Editing a minibinder against a PadR family regulator

The target is a PadR family DNA-binding transcriptional regulator from Bacteroidota, or possibly one domain of it.

Target sequence: MYCFFMYICSMHSKELLKGTLSAIILNLLSENEKMYGYQMFQQVKELSDGKILLKDGSLYPALQKMTKNGLLSYKEEYIGKRVRKYYFLTTKGKMEKVRYLEELKDFLTTLNKLVFPEIKLA

Its site combines helical residues (G37, Y38, F41, Q42, D56, L59, Y60, L63, Q64) with strand residues, including E76 and the stretch from R82 to K85. The binder is an 89-residue minibinder that meets it with helices 2 and 3.

Starting binder: GPQTQEYFRQLEALLAQLQALVEEAARDRSDAAGLRRRFDAIEARFGELARLARAQAEADGSSEDLIQIERIKFNFMMLDSQFEDILSQ

Computed backbone of the complex, before any changes:
């Protein structure tokens, strides 16, 4: 049902992306042991077929907030002479991921019933 | 403080120069060595100014300024990663 997400993102992307970005980051970091910011940008772009682009001003505040809340941590590592800040899930982040994703799924199911009663999410 | 705000202005100007260089590389990477030298020159200036800004923010005891320095450095790392991705094609 990517049309539903694309429609919402295209019309209210700033607020809706903020509401879902934590879940996206939690899932990315559960599928990949560690990632730096540009990797997250690239993977979201690829997984969404270019329909979700993490723009300046959205990714860093989310990473900072999640780190402050103890869901993420980071470590600096070198690729050649370049340094990368790699983010990874803490133990708390791994525990909270299931709850965050279940809450999002419930929200989307509820929203679909209220907005698109003739459309099924199967 | 006022000195840290001047450093931020210069750092943002360097980020703008870096963004322009990344866009140039995306259009034409035939002189990769020249592009890398220009990137490295901007990086060196950025690194020195970021170090000075951090030292001043610490002397000022300004947590707000330290947070802004980290935001600016994150934006640099995004551009650095994008540049390396372009030149690795």

Nothing here is measured in a lab: the structures and the effects all come from computational prediction. Each mutant is compared with the parent sequence, meaning the best design so far. Residues belong to the binder unless marked as the target's.

1. D40→Y with F74→H is expected to hurt badly. In the parent sequence, D40 on helix 2 forms a salt bridge with target R82, and F74 on helix 3 rests against target L59, Y60 and L63. The mutant has no reliable placement. Losing a charge pair and putting a polar ring on a hydrophobic patch could both contribute.

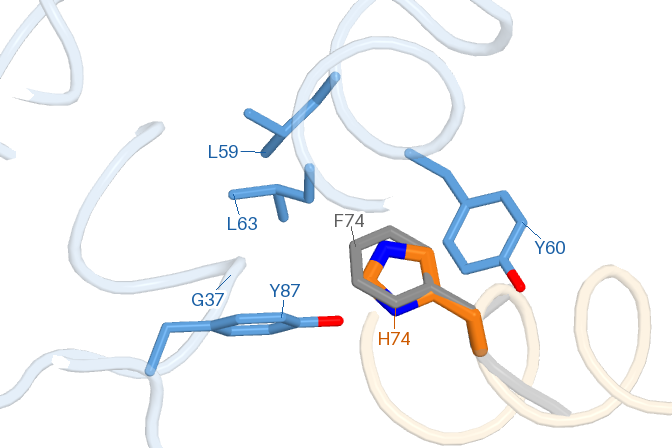
F74→H overlaid on the parent pose near target L59, Y60 and L63, with the old side chain gray, the new one orange and target residues blue. Each close-up shows one of several predicted models, with close polar atoms joined by dashes; the text goes by what most predictions agree on, which may be fewer bonds.

2. With F39→I and S81→R, predicted affinity falls steeply. F39 normally lies against target R82 and S81 against target Y38, but the mutant's binding mode is uncertain. A long cation at 81 may fit poorly so close to target R84, though the F39 edit cannot be cleared.

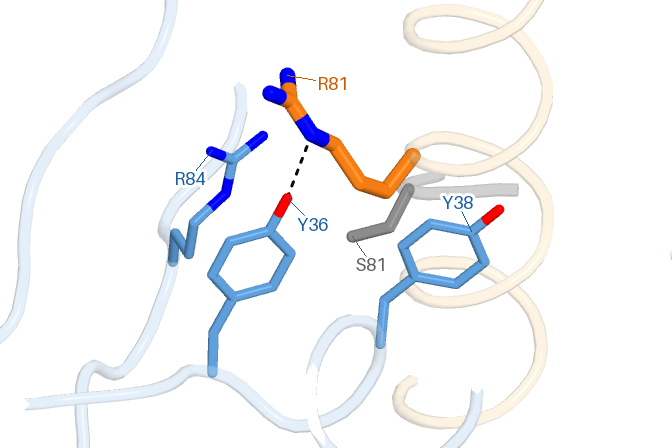
S81→R with target Y36, Y38 and R84.

3. D80→E plus D85→F is predicted to be strongly deleterious. D80 pairs with target R82 and R84, while D85 touches target Y38. Glutamate keeps the charge but extends it, and phenylalanine replaces an acid with a bulky ring. Without a trustworthy complex, neither can be singled out.

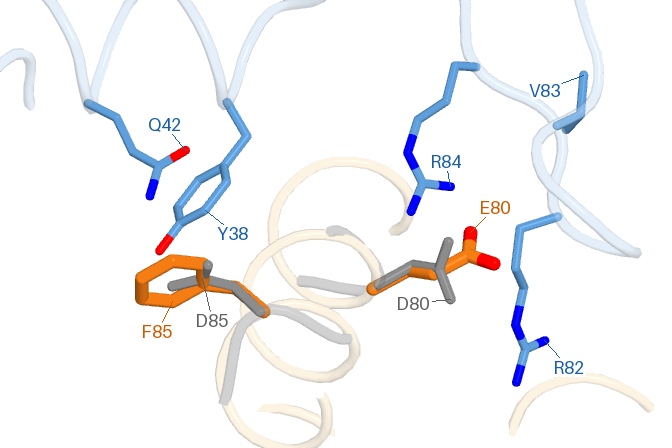
D85→F and D80→E overlaid on the parent pose, with target Y38, Q42, R82 and R84.

4. For I67→T, M78→L and Q82→L together, the predicted effect is very negative. I67 only grazes target Q64, whereas M78 covers target G37, Y38 and F41, and Q82 leans on target Y38. No clear pose emerges. Branched leucine might fit worse than flexible methionine, but that is one of several possible causes.

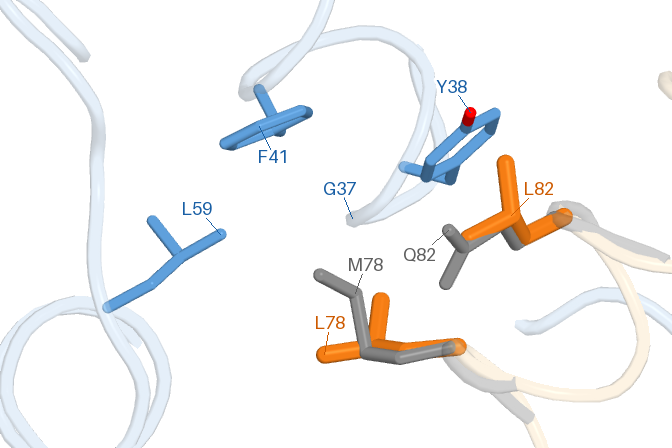
M78→L and Q82→L overlaid on the parent pose, with target G37, Y38 and F41.

5. F74→V alone is expected to reduce affinity sharply. The model can no longer place the binder with confidence, and here one edit is responsible. Valine is hydrophobic too, so the likely problem is size and shape: it cannot span target L59, Y60 and L63 as the phenyl ring does.

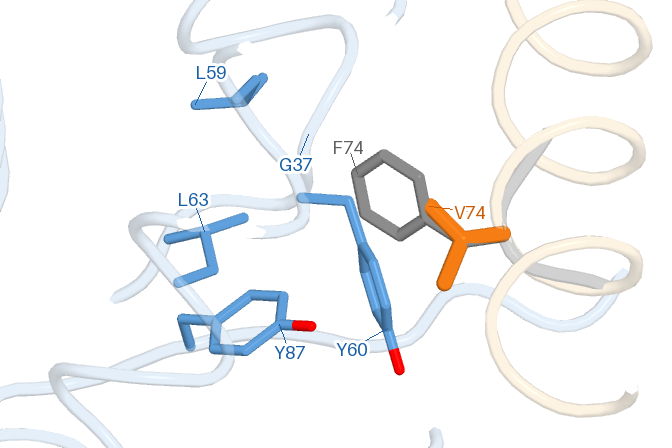
F74→V overlaid on the parent pose, with target L59, Y60 and L63.

6. E43→D with M78→F is expected to help. On helix 2, the shorter acid keeps its salt bridge to target R82. F78 covers target G37, Y38 and F41 as methionine did, and D85 gains a hydrogen bond to target Y38. A flat ring plausibly suits a surface of glycine and aromatics, though the edits share the credit. Both enter the parent sequence.

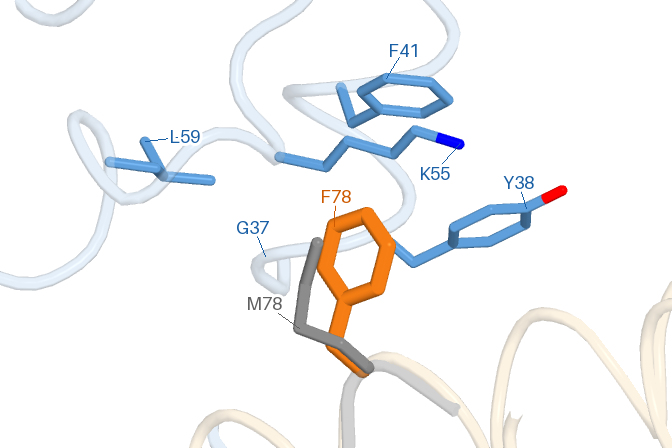
M78→F with target G37, Y38 and F41.

7. D40→Y combined with R71→W is predicted to be highly deleterious. The edits remove the acid that pairs with target R82 and the arginine that lies along target Y60, and the docking becomes unreliable. D40→Y also appears in mutant 1, which makes it a suspect, but it is never tested alone.

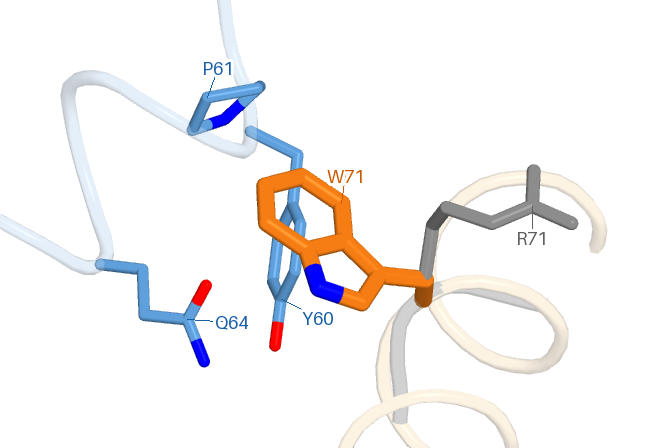
R71→W overlaid on the parent pose, with target Y60, P61 and Q64.

8. After E70→A and D85→K, predicted affinity falls a long way. E70 only brushes target Y60 at this stage, while D85 both contacts and hydrogen-bonds to target Y38. The new contacts are unknown because the pose is uncertain. Charge reversal at 85 is a plausible culprit, since lysine cannot accept that hydrogen bond.

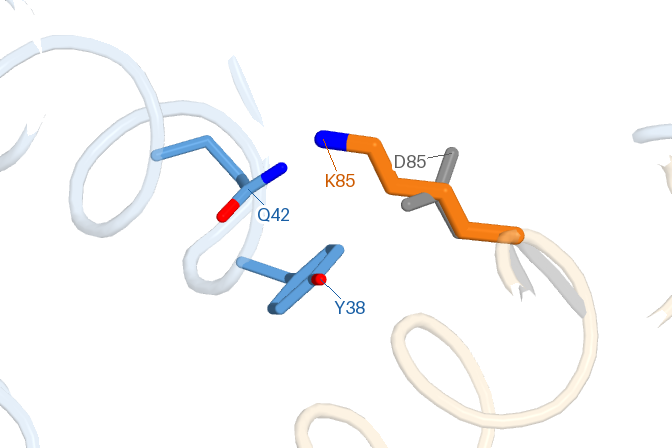
D85→K overlaid on the parent pose, with target Y38 and Q42.

9. N75→R is expected to hurt. N75, on helix 3, has no consistent partner in the parent sequence. The arginine reaches target D56 and forms a salt bridge, and F74 also comes to touch that residue. These contacts do not explain the decline, a reminder that an extra charge pair need not improve a design.

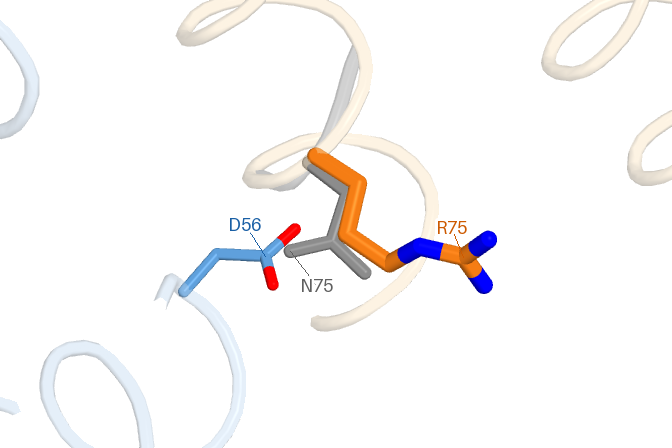
N75→R with target D56.

10. The predicted effect of E70→P, D80→E and E84→L is strongly negative. In the parent sequence, D80 bridges target R82 and R84, E84 pairs with target R82, and E70 skims target Y60. No dependable complex results. Proline may disrupt helix 3, and the other edits alter the acids facing the target's arginines.

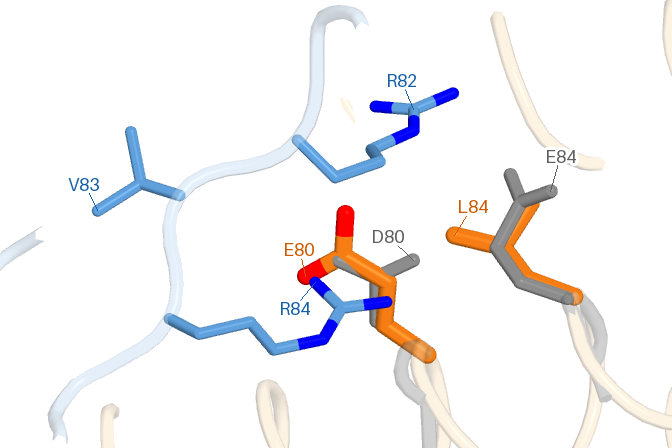
D80→E and E84→L overlaid on the parent pose, with target R82, V83 and R84.

11. M77→D is expected to enhance affinity greatly. Methionine lies against target K85, whereas aspartate contacts target R84 and forms a salt bridge with it. The surroundings adjust: E70 pairs with target K85, despite approaching the like charge of target E76, and F76 settles against target R82. Meanwhile F39 loses target R82, D80 loses target R84 and S81 loses target Y36. A short acid seems to suit this basic strand much better than a hydrophobic chain. D77 joins the parent sequence.

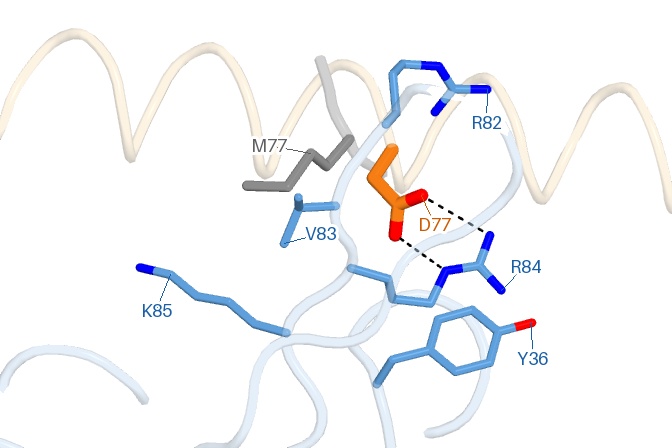
M77→D with target Y36, R82, R84 and K85.

12. E70→L with D77→E is expected to hurt severely. Leucine would relieve any repulsion from target E76, but it gives up the salt bridge to target K85. Glutamate lengthens the acid that pairs with target R84. The mutant has no convincing pose, so either change may be at fault.

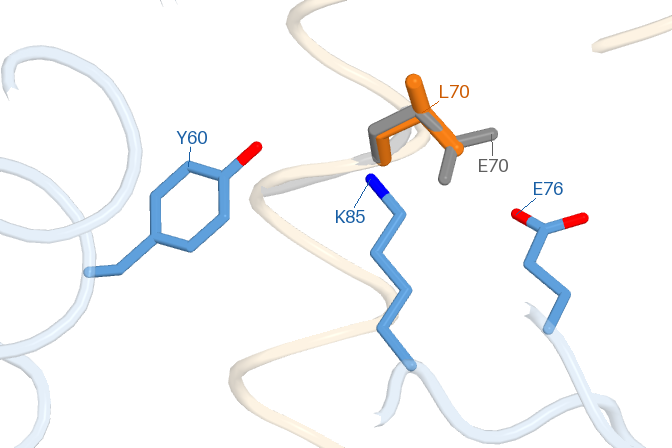
E70→L overlaid on the parent pose, with target Y60, E76 and K85.

13. With D43→S and Q82→N, predicted affinity falls markedly. S43 loses the salt bridge to target R82, while N82 stays on target Y38 and adds a hydrogen bond. D40 and D80 gain salt bridges to target R82 and R84 respectively, but D77 and F76 lose their packing on those arginines, and R36 approaches the like-charged target R82. The disturbed fit along the strand probably outweighs the gains.

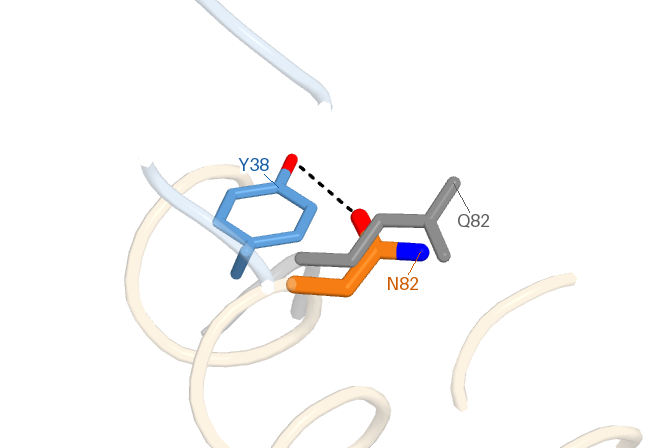
Q82→N with target Y38.

14. F74→L plus F76→W is predicted to be very deleterious. F74 now covers target G37 as well as L59, Y60 and L63, and F76 rests on target R82. The mutant's position is unresolved. Leucine's showing agrees with a need for phenylalanine at 74, although the bulkier ring at 76 could also interfere.

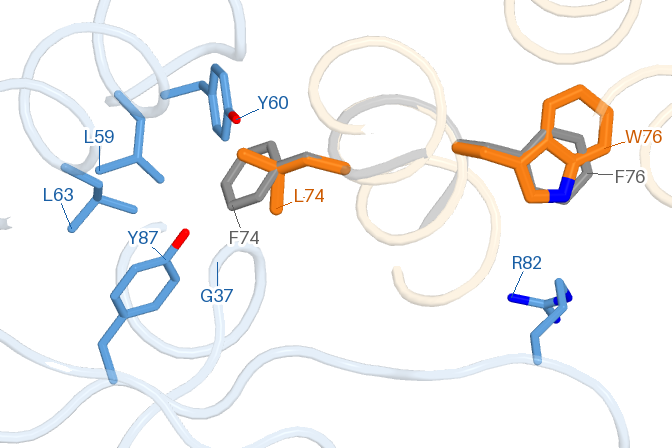
F74→L and F76→W overlaid on the parent pose, with target L59, Y60, L63 and R82.

15. E70→Q, F78→Q and D85→E are together expected to reduce affinity substantially. They neutralize the partner of target K85, make the residue over target G37, Y38 and F41 polar, and lengthen the acid that hydrogen-bonds to target Y38 and Q42. With three contact regions altered and no credible pose, the cause stays open.

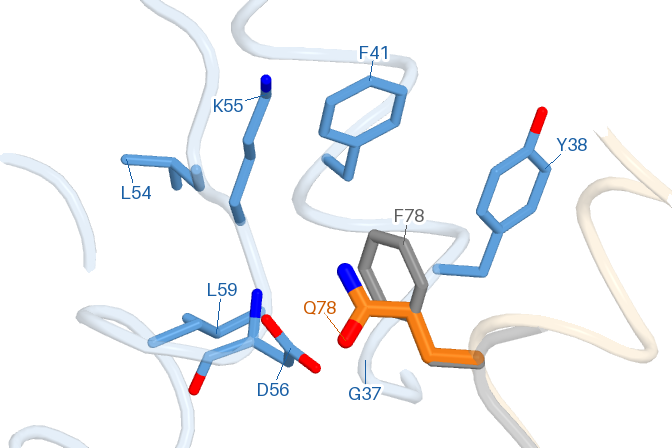
F78→Q overlaid on the parent pose, with target G37, Y38 and F41.

16. For D77→E, D80→V and S81→I, the predicted effect is heavily negative. E77 keeps the salt bridge to target R84 but loses the packing, and V80 touches target R82 without a charge pair. I81 contacts target Y36, Y38 and R84 but cannot make serine's hydrogen bond to target R84. F76 also leaves target R82, and D85 loses its hydrogen bond to target Y38. Added bulk may be displacing a close polar fit.

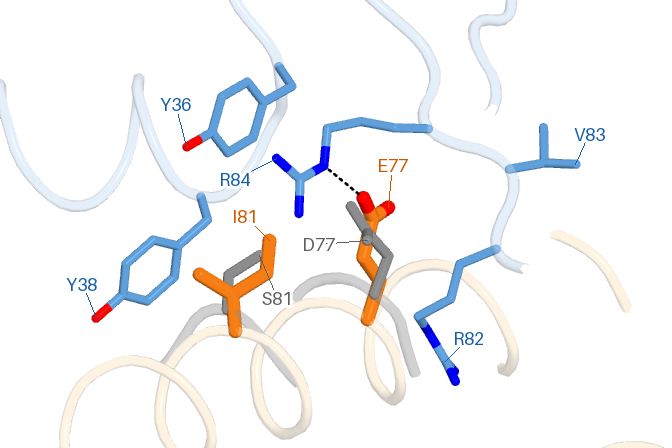
S81→I and D77→E with target Y36, Y38, R82 and R84.

17. E70→F with Q82→T is expected to hurt a great deal. E70 can no longer pair with target K85, and a short, branched residue replaces the glutamine on target Y38. The model finds no firm arrangement. Every replacement of E70 has fared poorly, but always alongside other edits.

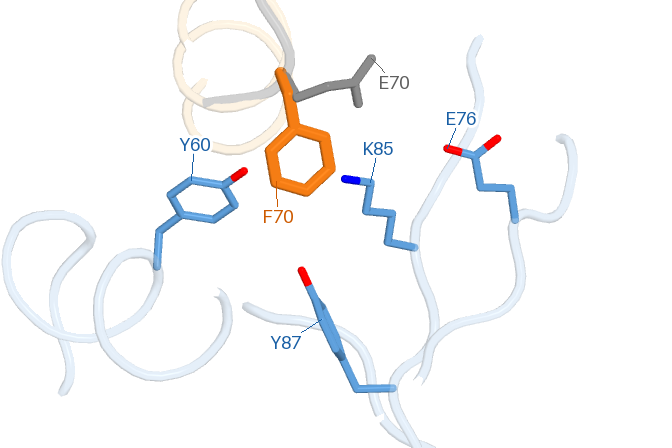
E70→F overlaid on the parent pose, with target Y60, E76 and K85.

18. I67→M, K73→E and D80→S are jointly predicted to be beneficial. All three make only light contact: M67 grazes target Y60 as well as Q64, E73 newly brushes target V83, and S80 gives up the salt bridge to target R82. On helix 2, R54 gains a salt bridge to target E76. That pair, or swapping lysine for an acid near the basic strand, may explain the gain, but no edit is isolated. All three carry forward.

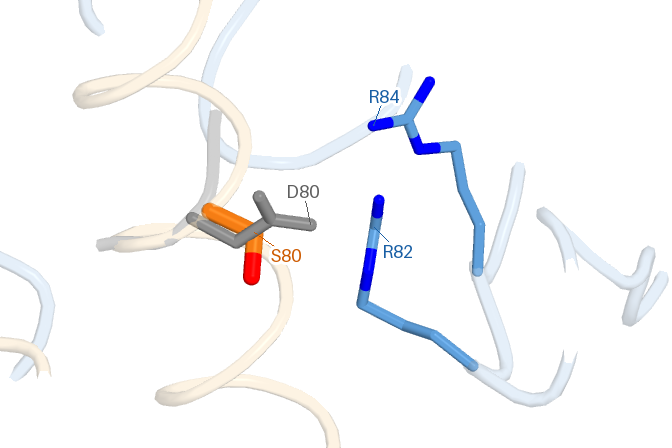
D80→S with target R82 and R84.

19. F39→H is predicted to be neutral. F39 by now hardly reaches target R82, and histidine makes no lasting contact. D43 and F46 come to pack against target R82 and S80 hydrogen-bonds to it, while N75 loses target D56. Position 39 appears peripheral in this background, and the parent sequence is kept.

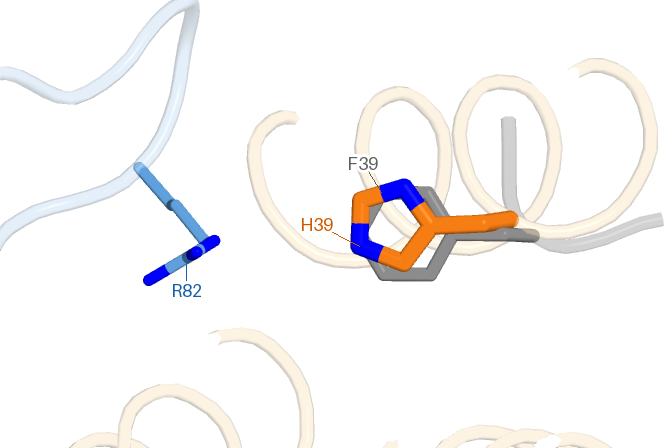
F39→H with target R82.

The best design overall is mutant 18, carrying E43→D, I67→M, K73→E, M77→D, M78→F and D80→S. It has a confidently modelled interface and is predicted to bind far better than the starting binder.

Final binder: GPQTQEYFRQLEALLAQLQALVEEAARDRSDAAGLRRRFDAIDARFGELARLARAQAEADGSSEDLMQIERIEFNFDFLSSQFEDILSQ

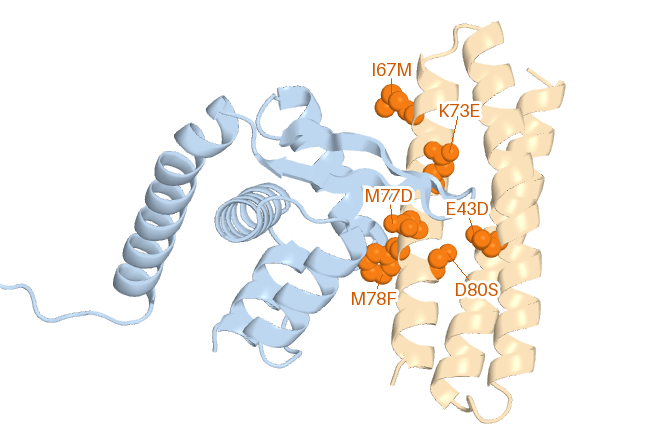
The final complex, with the target pale blue, the binder pale orange and side chains that differ from the start as orange spheres.

For this target, the predictions favor two phenylalanines on helix 3: F74 over target G37, L59, Y60 and L63, and F78 over target G37, Y38 and F41. They also favor acids facing the basic strand, above all D77 against target R82 and R84, supported by D43 at target R82 and E70 at target K85. Small polar S81 and D85 supply hydrogen bonds, the first to target R84 and the second to target Y38 and Q42. R54, R71, F76 and Q82 complete the rim, and position 80 need not stay acidic.

The clearest things to avoid are shrinking F74 and placing arginine at 75, both tested alone. On the weaker evidence of combined edits, the predictions also disfavor lengthening D77, enlarging S81, replacing D85 and removing the charge from D43 or E70.